# Minibinder mutations against a DjlA N-terminal domain-containing protein

Target, co-chaperone DjlA N-terminal domain-containing protein: MKTIDWTRDELVAYILLFAAHSDFKEDNHERNVIISKVDMQTFQEIHDEFDSDNDYQGIQKIMLSLRQHGYDKDDVEILLADIKVLFFSDGEFNVNEQNMLRSLERLFKTL

Starting binder, 64 residues: SDDDEEILQIMLALILIEIIQGRIDEDELEKIHKILLKKVGPKDYKKVEKIYKIALEFFKEVNQ

Co-folded model of the target and the binder:
Amino acid sequence: MKTIDWTRDELVAYILLFAAHSDFKEDNHERNVIISKVDMQTFQEIHDEFDSDNDYQGIQKIMLSLRQHGYDKDDVEILLADIKVLFFSDGEFNVNEQNMLRSLERLFKTL
Amino acid sequence: SDDDEEILQIMLALILIEIIQGRIDEDELEKIHKILLKKVGPKDYKKVEKIYKIALEFFKEVNQ
Repeated sequence: MKTIDWTRDELVAYILLFAAHSDFKEDNHERNVIISKVDMQTFQEIHDEFDSDNDYQGIQKIMLSLRQHGYDKDDVEILLADIKVLFFSDGEFNVNEQNMLRSLERLFKTL
Repeated sequence: SDDDEEILQIMLALILIEIIQGRIDEDELEKIHKILLKKVGPKDYKKVEKIYKIALEFFKEVNQ
């Protein structure tokens, strides 16, 4: 069985980077949200990994780690709330961010 | 199999991203649906239909 060596916090950091980068690089507000979830060293390591991955690789790692950590329905709701906090970090919640959140909700509910 | 379900979930995620970015239209989505039905066996037809339904509903939401 294929495995990925992420803690739950590293998984969340990766997902937040994936969500923030769907159309643009993360801004300072979004970066600060992610760093508040992990430390600066972990953020840098996860960001380096994210930068080297294509979308297929990123989705594969995310879904594998969600299964490895046994994310249930309640865990998914918390995760979606964290993504929403990320998108509201600068006080705006634009259509692209709304669509990304909806897409992740639909994907994560297939677990 | 479990591997087939993981692949279908990854494909759903990629389709949803393509929809957000405006790089796929309804005709292309239907072509993908038909390709997936040809590639999977009968045991996975319901999974492919579920994924297609999710993608089509999302497409309509984004483009309405």

The target site is mostly helical, with nonpolar residues such as Phe18, Ile59, Met100 and Leu107 alongside Tyr56 and the charged Asp55, Arg67 and Arg106. The starting binder meets it with helices 1 and 3. All structures are predicted, and the binding labels are computed from them rather than measured.

Each step mutates the current lead, initially the starting binder.

## 1. Glu6Phe + Leu16Gly

In helix 1, Glu6 grazes target Arg67 and Leu16 rests on target Ser103. Given these mutations, the variant is expected to bind far more weakly than the current lead. No reliable pose emerges. Glycine may destabilize the helix, but the two effects cannot be separated.

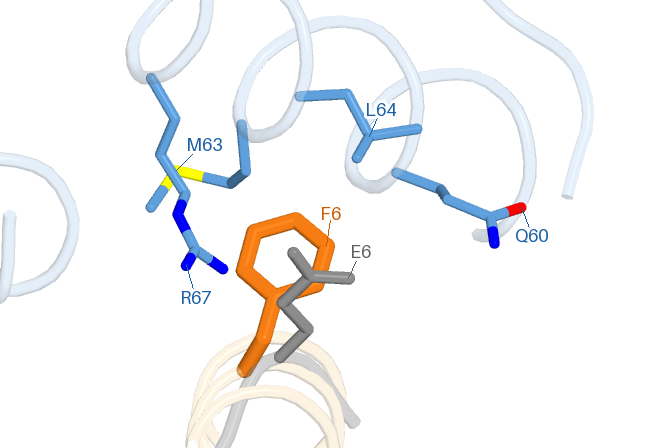
Glu6Phe near target Gln60, Met63, Leu64 and Arg67, with the old side chain gray, the new one orange and target residues blue. Only one of the repeated predictions is pictured each time, with dashes for its possible hydrogen bonds; the text counts only contacts that most of the models share.

## 2. Ile20Leu + Phe58Leu

Ile20 in helix 1 lies against target Asn99 and Met100, while Phe58 in helix 3 spans target Asn99, Arg102, Ser103 and Arg106. With both changed to leucine, predicted affinity falls sharply. The binder cannot be placed confidently, suggesting that shape matters here as well as hydrophobicity.

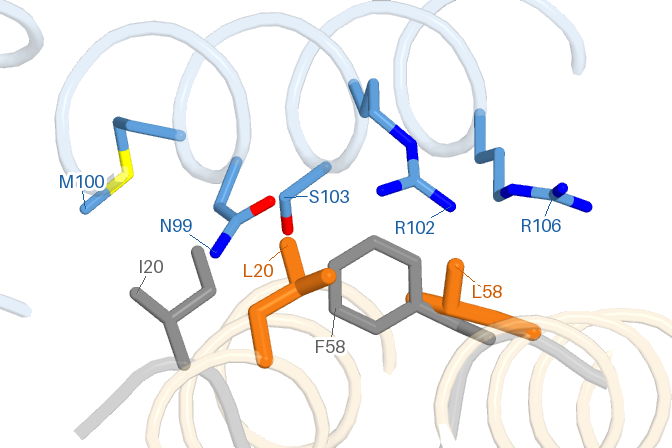
Ile20Leu and Phe58Leu beside target Asn99, Met100, Arg102, Ser103 and Arg106.

## 3. Ile10Thr + Ala13Gly + Gln21Lys

Along helix 1, Ile10 contacts target Tyr56, Ile59 and Gln60, Ala13 meets target Ile59 and Leu107, and Gln21 brushes target Ser22. The predicted verdict is a greatly improved binder, which becomes the current lead.

Thr10 keeps the same partners, Gly13 makes only light contact, and Lys21 forms a salt bridge with target Asp55. Charge pairing and reduced crowding may both contribute.

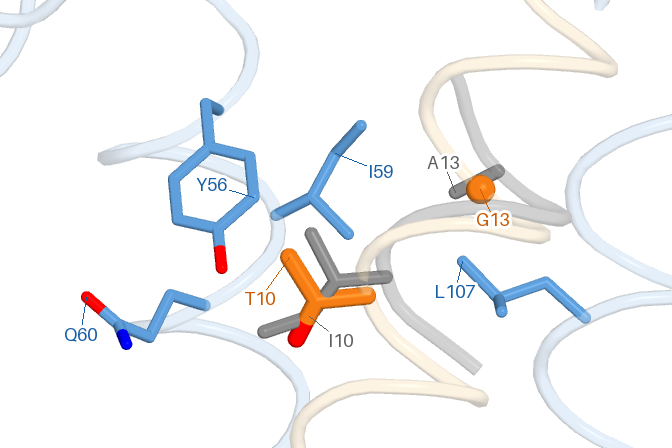
Ile10Thr and Ala13Gly facing target Tyr56, Ile59, Gln60 and Leu107.

## 4. Leu12Val + Leu14Lys + Phe58Ala

Leu12 skims target Leu107 and Thr110, Leu14 skims target Asp55, Tyr56 and Ile59, and Phe58 covers target Arg102, Ser103 and Arg106. The modelled interaction loses much strength against the current lead.

Val12 reaches target Leu107 and Lys14 target Tyr56, but Ala58 retains only target Arg106. Losing the ring's broad surface probably outweighs the new contacts.

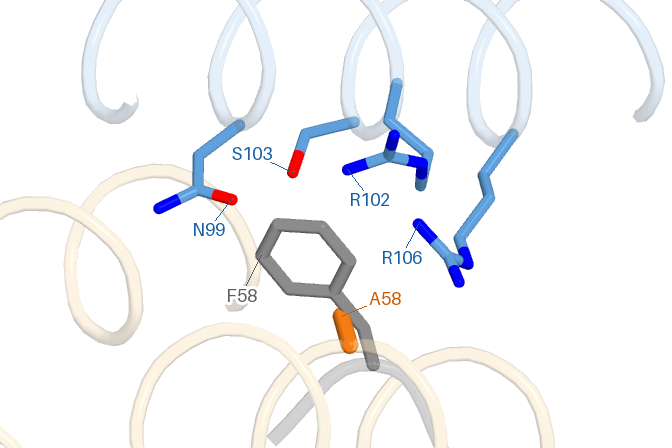
Phe58Ala opposite target Asn99, Arg102, Ser103 and Arg106.

## 5. Glu5Ile + Glu6Asp + Gly13Ala

Glu5 has no steady partner, Glu6 lightly touches target Gln60, Leu64 and Arg67, and Gly13 sits near target Ile59 and Leu107. The combination is predicted to hurt binding badly.

Ile5 grazes target Arg67, Asp6 forms a salt bridge with it, and Ala13 presses on target Ile59 and Leu107. These added contacts do not explain the loss, though a side chain at 13 may prevent close seating.

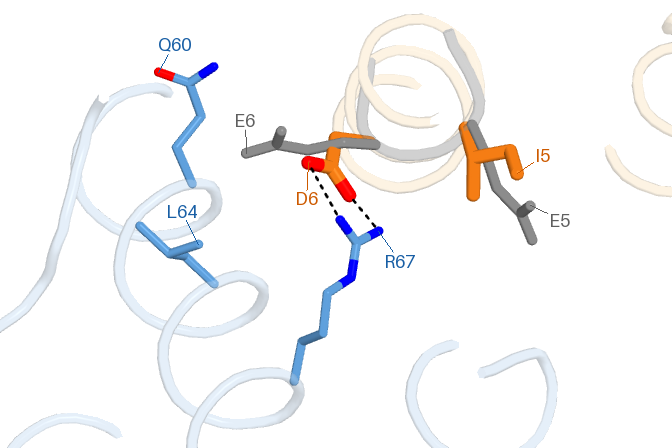
Glu5Ile and Glu6Asp near target Gln60, Leu64 and Arg67.

## 6. Thr10Asn + Gly13Ser + Ile54Val

Thr10 rests on target Tyr56, Ile59 and Gln60, Gly13 skims target Ile59 and Leu107, and helix 3's Ile54 leans on target Arg106. This variant is expected to fall far short of the current lead in binding, and it has no dependable pose. More polar groups at 10 and 13 may suit the nonpolar patch poorly.

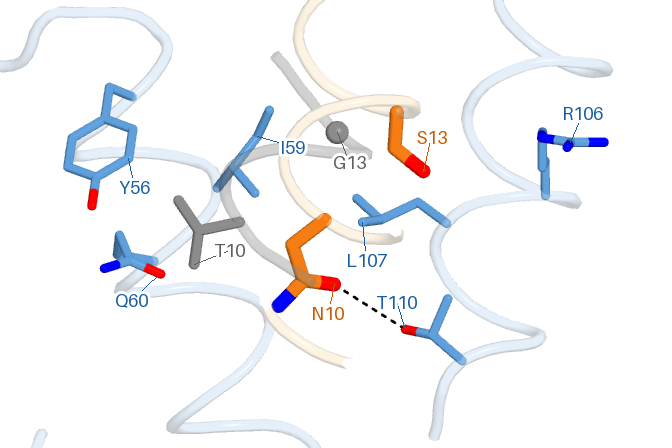
Thr10Asn and Gly13Ser with target Tyr56, Ile59, Gln60, Arg106, Leu107 and Thr110.

## 7. Gln9Met + Leu16Phe + Val62Phe

Gln9 hydrogen-bonds to target Arg67 and Thr110, Leu16 contacts target Ser103, and helix 3's Val62 contacts target Asn99. Once these are replaced, computed affinity drops steeply.

Phe16 shifts to target Arg106 and Leu107, Phe62 stays on target Asn99, and Ile54 loses target Arg106. Met9 only brushes the surface and cannot replace the amide's hydrogen bonds, a likely cost.

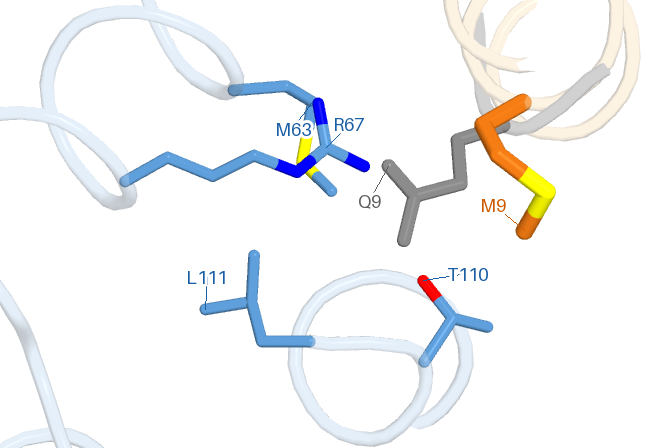
Gln9Met beside target Met63, Arg67, Thr110 and Leu111.

## 8. Ile7Phe + Leu14Ala + Ile20Val

Ile7 has no steady partner, Leu14 grazes target Asp55, Tyr56 and Ile59, and Ile20 contacts target Asn99 and Met100. The prediction is an improved binder, and it takes over as the current lead.

Phe7 and Ala14 lightly touch target Tyr56, and Val20 keeps the contacts of Ile20. Leu16 gains target Leu107 and Ile17 gains target Asp55 and Ile59, although Thr10 loses that isoleucine. Smaller side chains may let helix 1 settle differently.

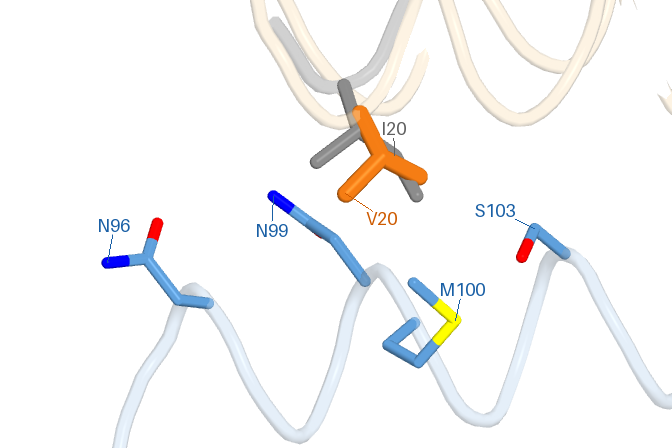
Ile20Val among target Asn96, Asn99, Met100 and Ser103.

## 9. Glu18Gly + Ile54Asp

Glu18 in helix 1 sits near the like-charged target Asp55, and Ile54 rests on target Arg106. The modelled interaction keeps about the same strength, so the current lead stays.

Gly18 has no steady contact and Asp54 only grazes target Arg106. Any relief from repulsion may be offset as Leu16 loses target Leu107 and Ile17 loses target Asp55.

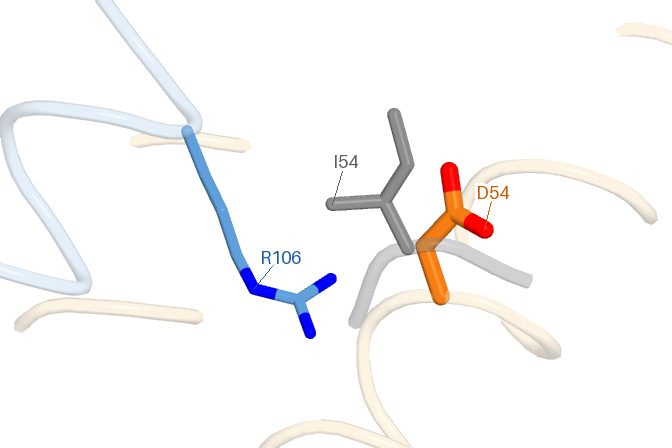
Ile54Asp next to target Arg106.

## 10. Leu12Tyr + Ile54Asp

Leu12 just reaches target Thr110, and Ile54 lies against target Arg106. This pair is predicted to help binding and is carried forward as the current lead.

Tyr12 spreads over target Arg106, Leu107 and Thr110, Asp54 forms a salt bridge with the arginine, and Met11 gains target Tyr56. Since Asp54 brings no net gain in step 9, the tyrosine plausibly matters, perhaps also by positioning that arginine.

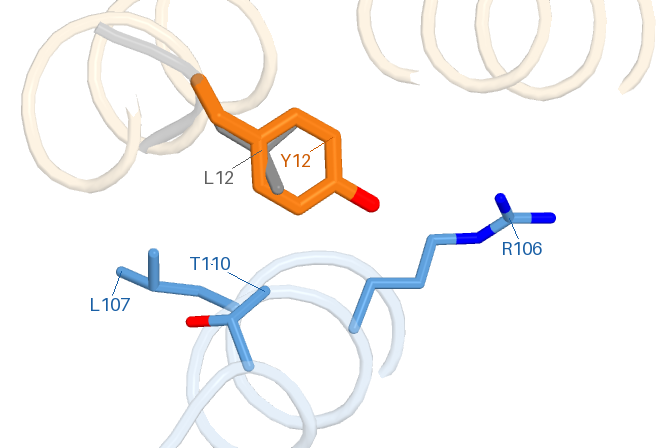
Leu12Tyr against target Arg106, Leu107 and Thr110.

## 11. Tyr12Phe + Glu57Ala + Phe58Ile

Tyr12 covers target Arg106, Leu107 and Thr110, helix 3's Glu57 brushes target Arg106, and Phe58 spans target Arg102, Ser103 and Arg106. Given these mutations, binding is expected to be weaker than in the current lead.

Phe12 keeps the tyrosine's partners, Ala57 has none, and Ile58 holds only target Arg102. Reduced coverage at 58 is a likely cause, alongside contacts lost by binder residues 9 to 11.

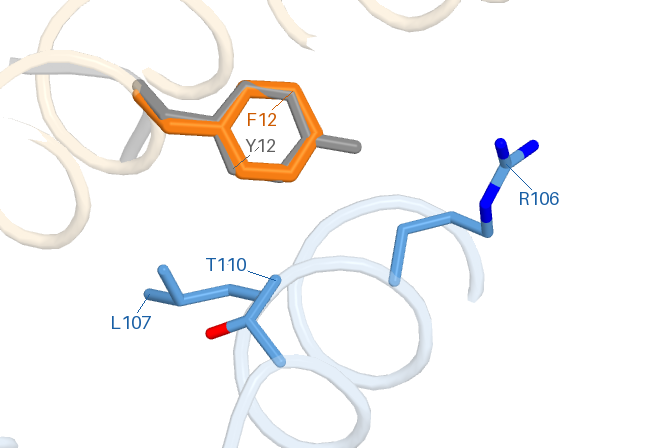
Tyr12Phe against target Arg106, Leu107 and Thr110.

## 12. Thr10Ser + Phe58Ile

Thr10 touches target Tyr56, Ile59 and Gln60, and Phe58 touches target Arg102, Ser103 and Arg106. With both side chains reduced, predicted affinity falls a long way.

Ser10 retains only target Tyr56, Ile58 misses target Ser103, and the salt bridge to target Arg106 passes from Asp54 to Glu57. Threonine's methyl group may provide packing that serine cannot.

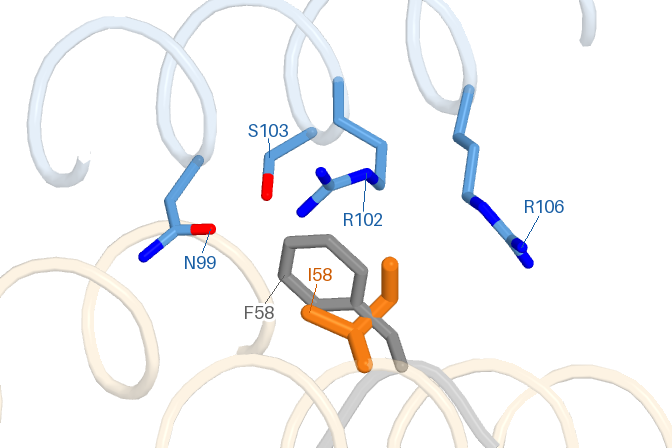
Phe58Ile opposite target Asn99, Arg102, Ser103 and Arg106.

## 13. Phe58Ser + Glu61Gln + Val62Ala

On helix 3, Phe58 covers target Arg102, Ser103 and Arg106, Glu61 pairs with target Arg106, and Val62 meets target Asn99. The computed verdict is an impaired binder.

Ser58 and Ala62 make only glancing contact. Gln61 rests on target Arg102 and hydrogen-bonds to target Arg106, while Glu57 replaces Asp54 in a salt bridge. These polar contacts may partly offset the lost packing.

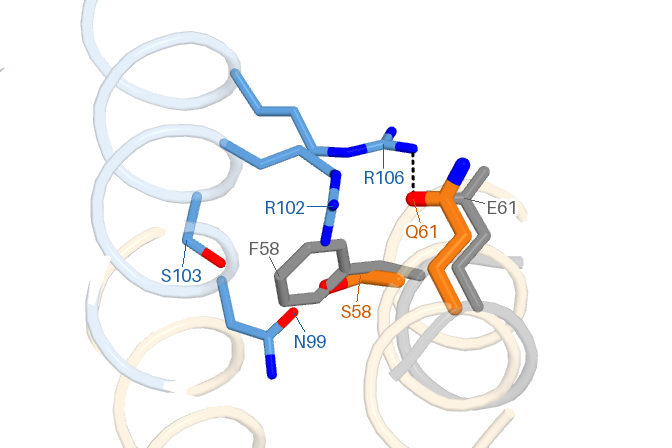
Phe58Ser and Glu61Gln near target Asn99, Arg102, Ser103 and Arg106.

## 14. Ile17Tyr + Phe58Met

Ile17 in helix 1 nestles among target Phe18, Asp55, Ile59 and Met100, and Phe58 lies across target Arg102, Ser103 and Arg106. The predicted interaction loses a great deal of strength.

Tyr17 gives up target Ile59, whereas Met58 keeps the ring's partners. Tyrosine may be too bulky for its pocket, or flexible methionine may pack less firmly.

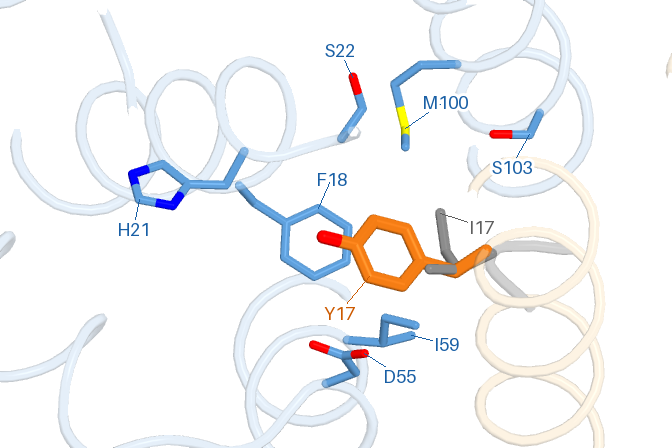
Ile17Tyr among target Phe18, His21, Ser22, Asp55, Ile59, Met100 and Ser103.

## 15. Ala14Leu + Phe58Ile

Ala14 skims target Tyr56 and Ile59, and Phe58 contacts target Arg102, Ser103 and Arg106. In the models, this pair hurts binding.

Leu14 lies against target Asp55, Tyr56 and Ile59, but Ile17 loses target Asp55 and Ile58 again misses target Ser103. Extra packing at 14 apparently cannot make up for the missing ring.

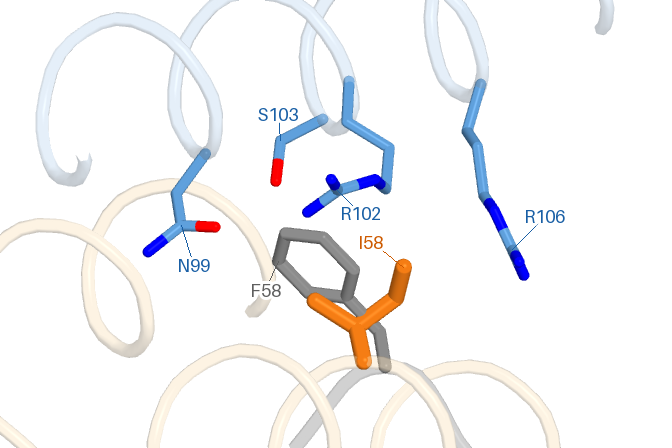
Phe58Ile beside target Asn99, Arg102, Ser103 and Arg106.

## 16. Tyr12His + Asp54Glu + Glu57Phe

Tyr12 covers target Arg106, Leu107 and Thr110, Asp54 forms a salt bridge with the arginine, and Glu57 grazes it. The variant is expected to bind far less well than the current lead.

His12 and Phe57 find no steady partners, Glu54 only brushes target Arg106, and Leu16 leaves target Ser103. The smaller, more polar ring at 12 probably fails to cover its patch.

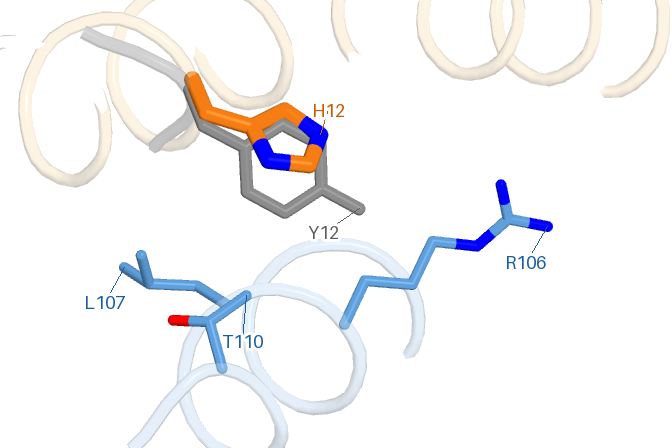
Tyr12His near target Arg106, Leu107 and Thr110.

## 17. Met11Asn + Asp54Glu

Met11 in helix 1 rests on target Tyr56, and Asp54 pairs with target Arg106. With these mutations, predicted affinity holds about steady, and the current lead stays.

Asn11 hydrogen-bonds to target Tyr56. Glu54 only skims target Arg106, but Glu57 takes up a salt bridge, so the exchanges may roughly balance.

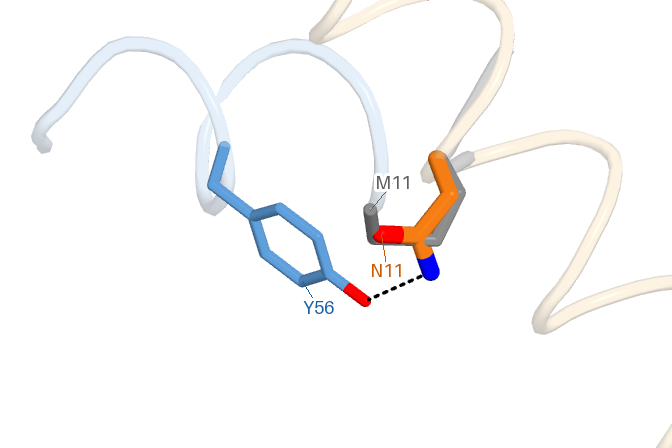
Met11Asn next to target Tyr56.

## What the predictions favor

The best design, from step 10, carries Ile7Phe + Ile10Thr + Leu12Tyr + Ala13Gly + Leu14Ala + Ile20Val + Gln21Lys + Ile54Asp. It has a confidently modelled interface and is predicted to bind far better than the starting binder.

Final sequence: SDDDEEFLQTMYGAILIEIVKGRIDEDELEKIHKILLKKVGPKDYKKVEKIYKDALEFFKEVNQ

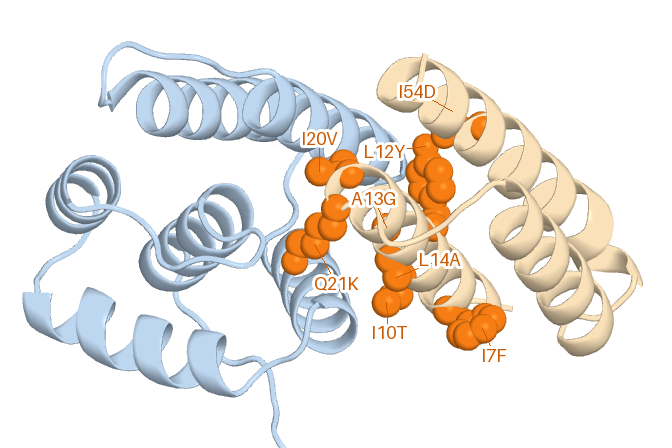
The final complex, with the target pale blue, the binder pale orange and side chains that differ from the start as orange spheres.

Because mutations always come in groups, single-position preferences are inferences. On binder helix 1, the predictions favor compact residues (Thr10, Gly13, Ala14) facing target Tyr56 and Ile59, and branched nonpolar ones (Ile17, Val20) around target Phe18 and Met100, with Leu16 on target Ser103. Binder Gln9 supplies hydrogen bonds to target Arg67 and Thr110, and Lys21 and the loop residue Arg23 offer positive charge to target Asp55.

Around target Arg106, the models favor large aromatic rings at binder positions 12 and 58, with acidic residues nearby, such as Glu61 and Asp54, though the exact salt-bridge partner seems flexible. They argue against replacing binder Phe58, since every variant without it is predicted to be weaker, and against adding a side chain at 13, crowding 17, placing histidine at 12 or removing the amide at 9.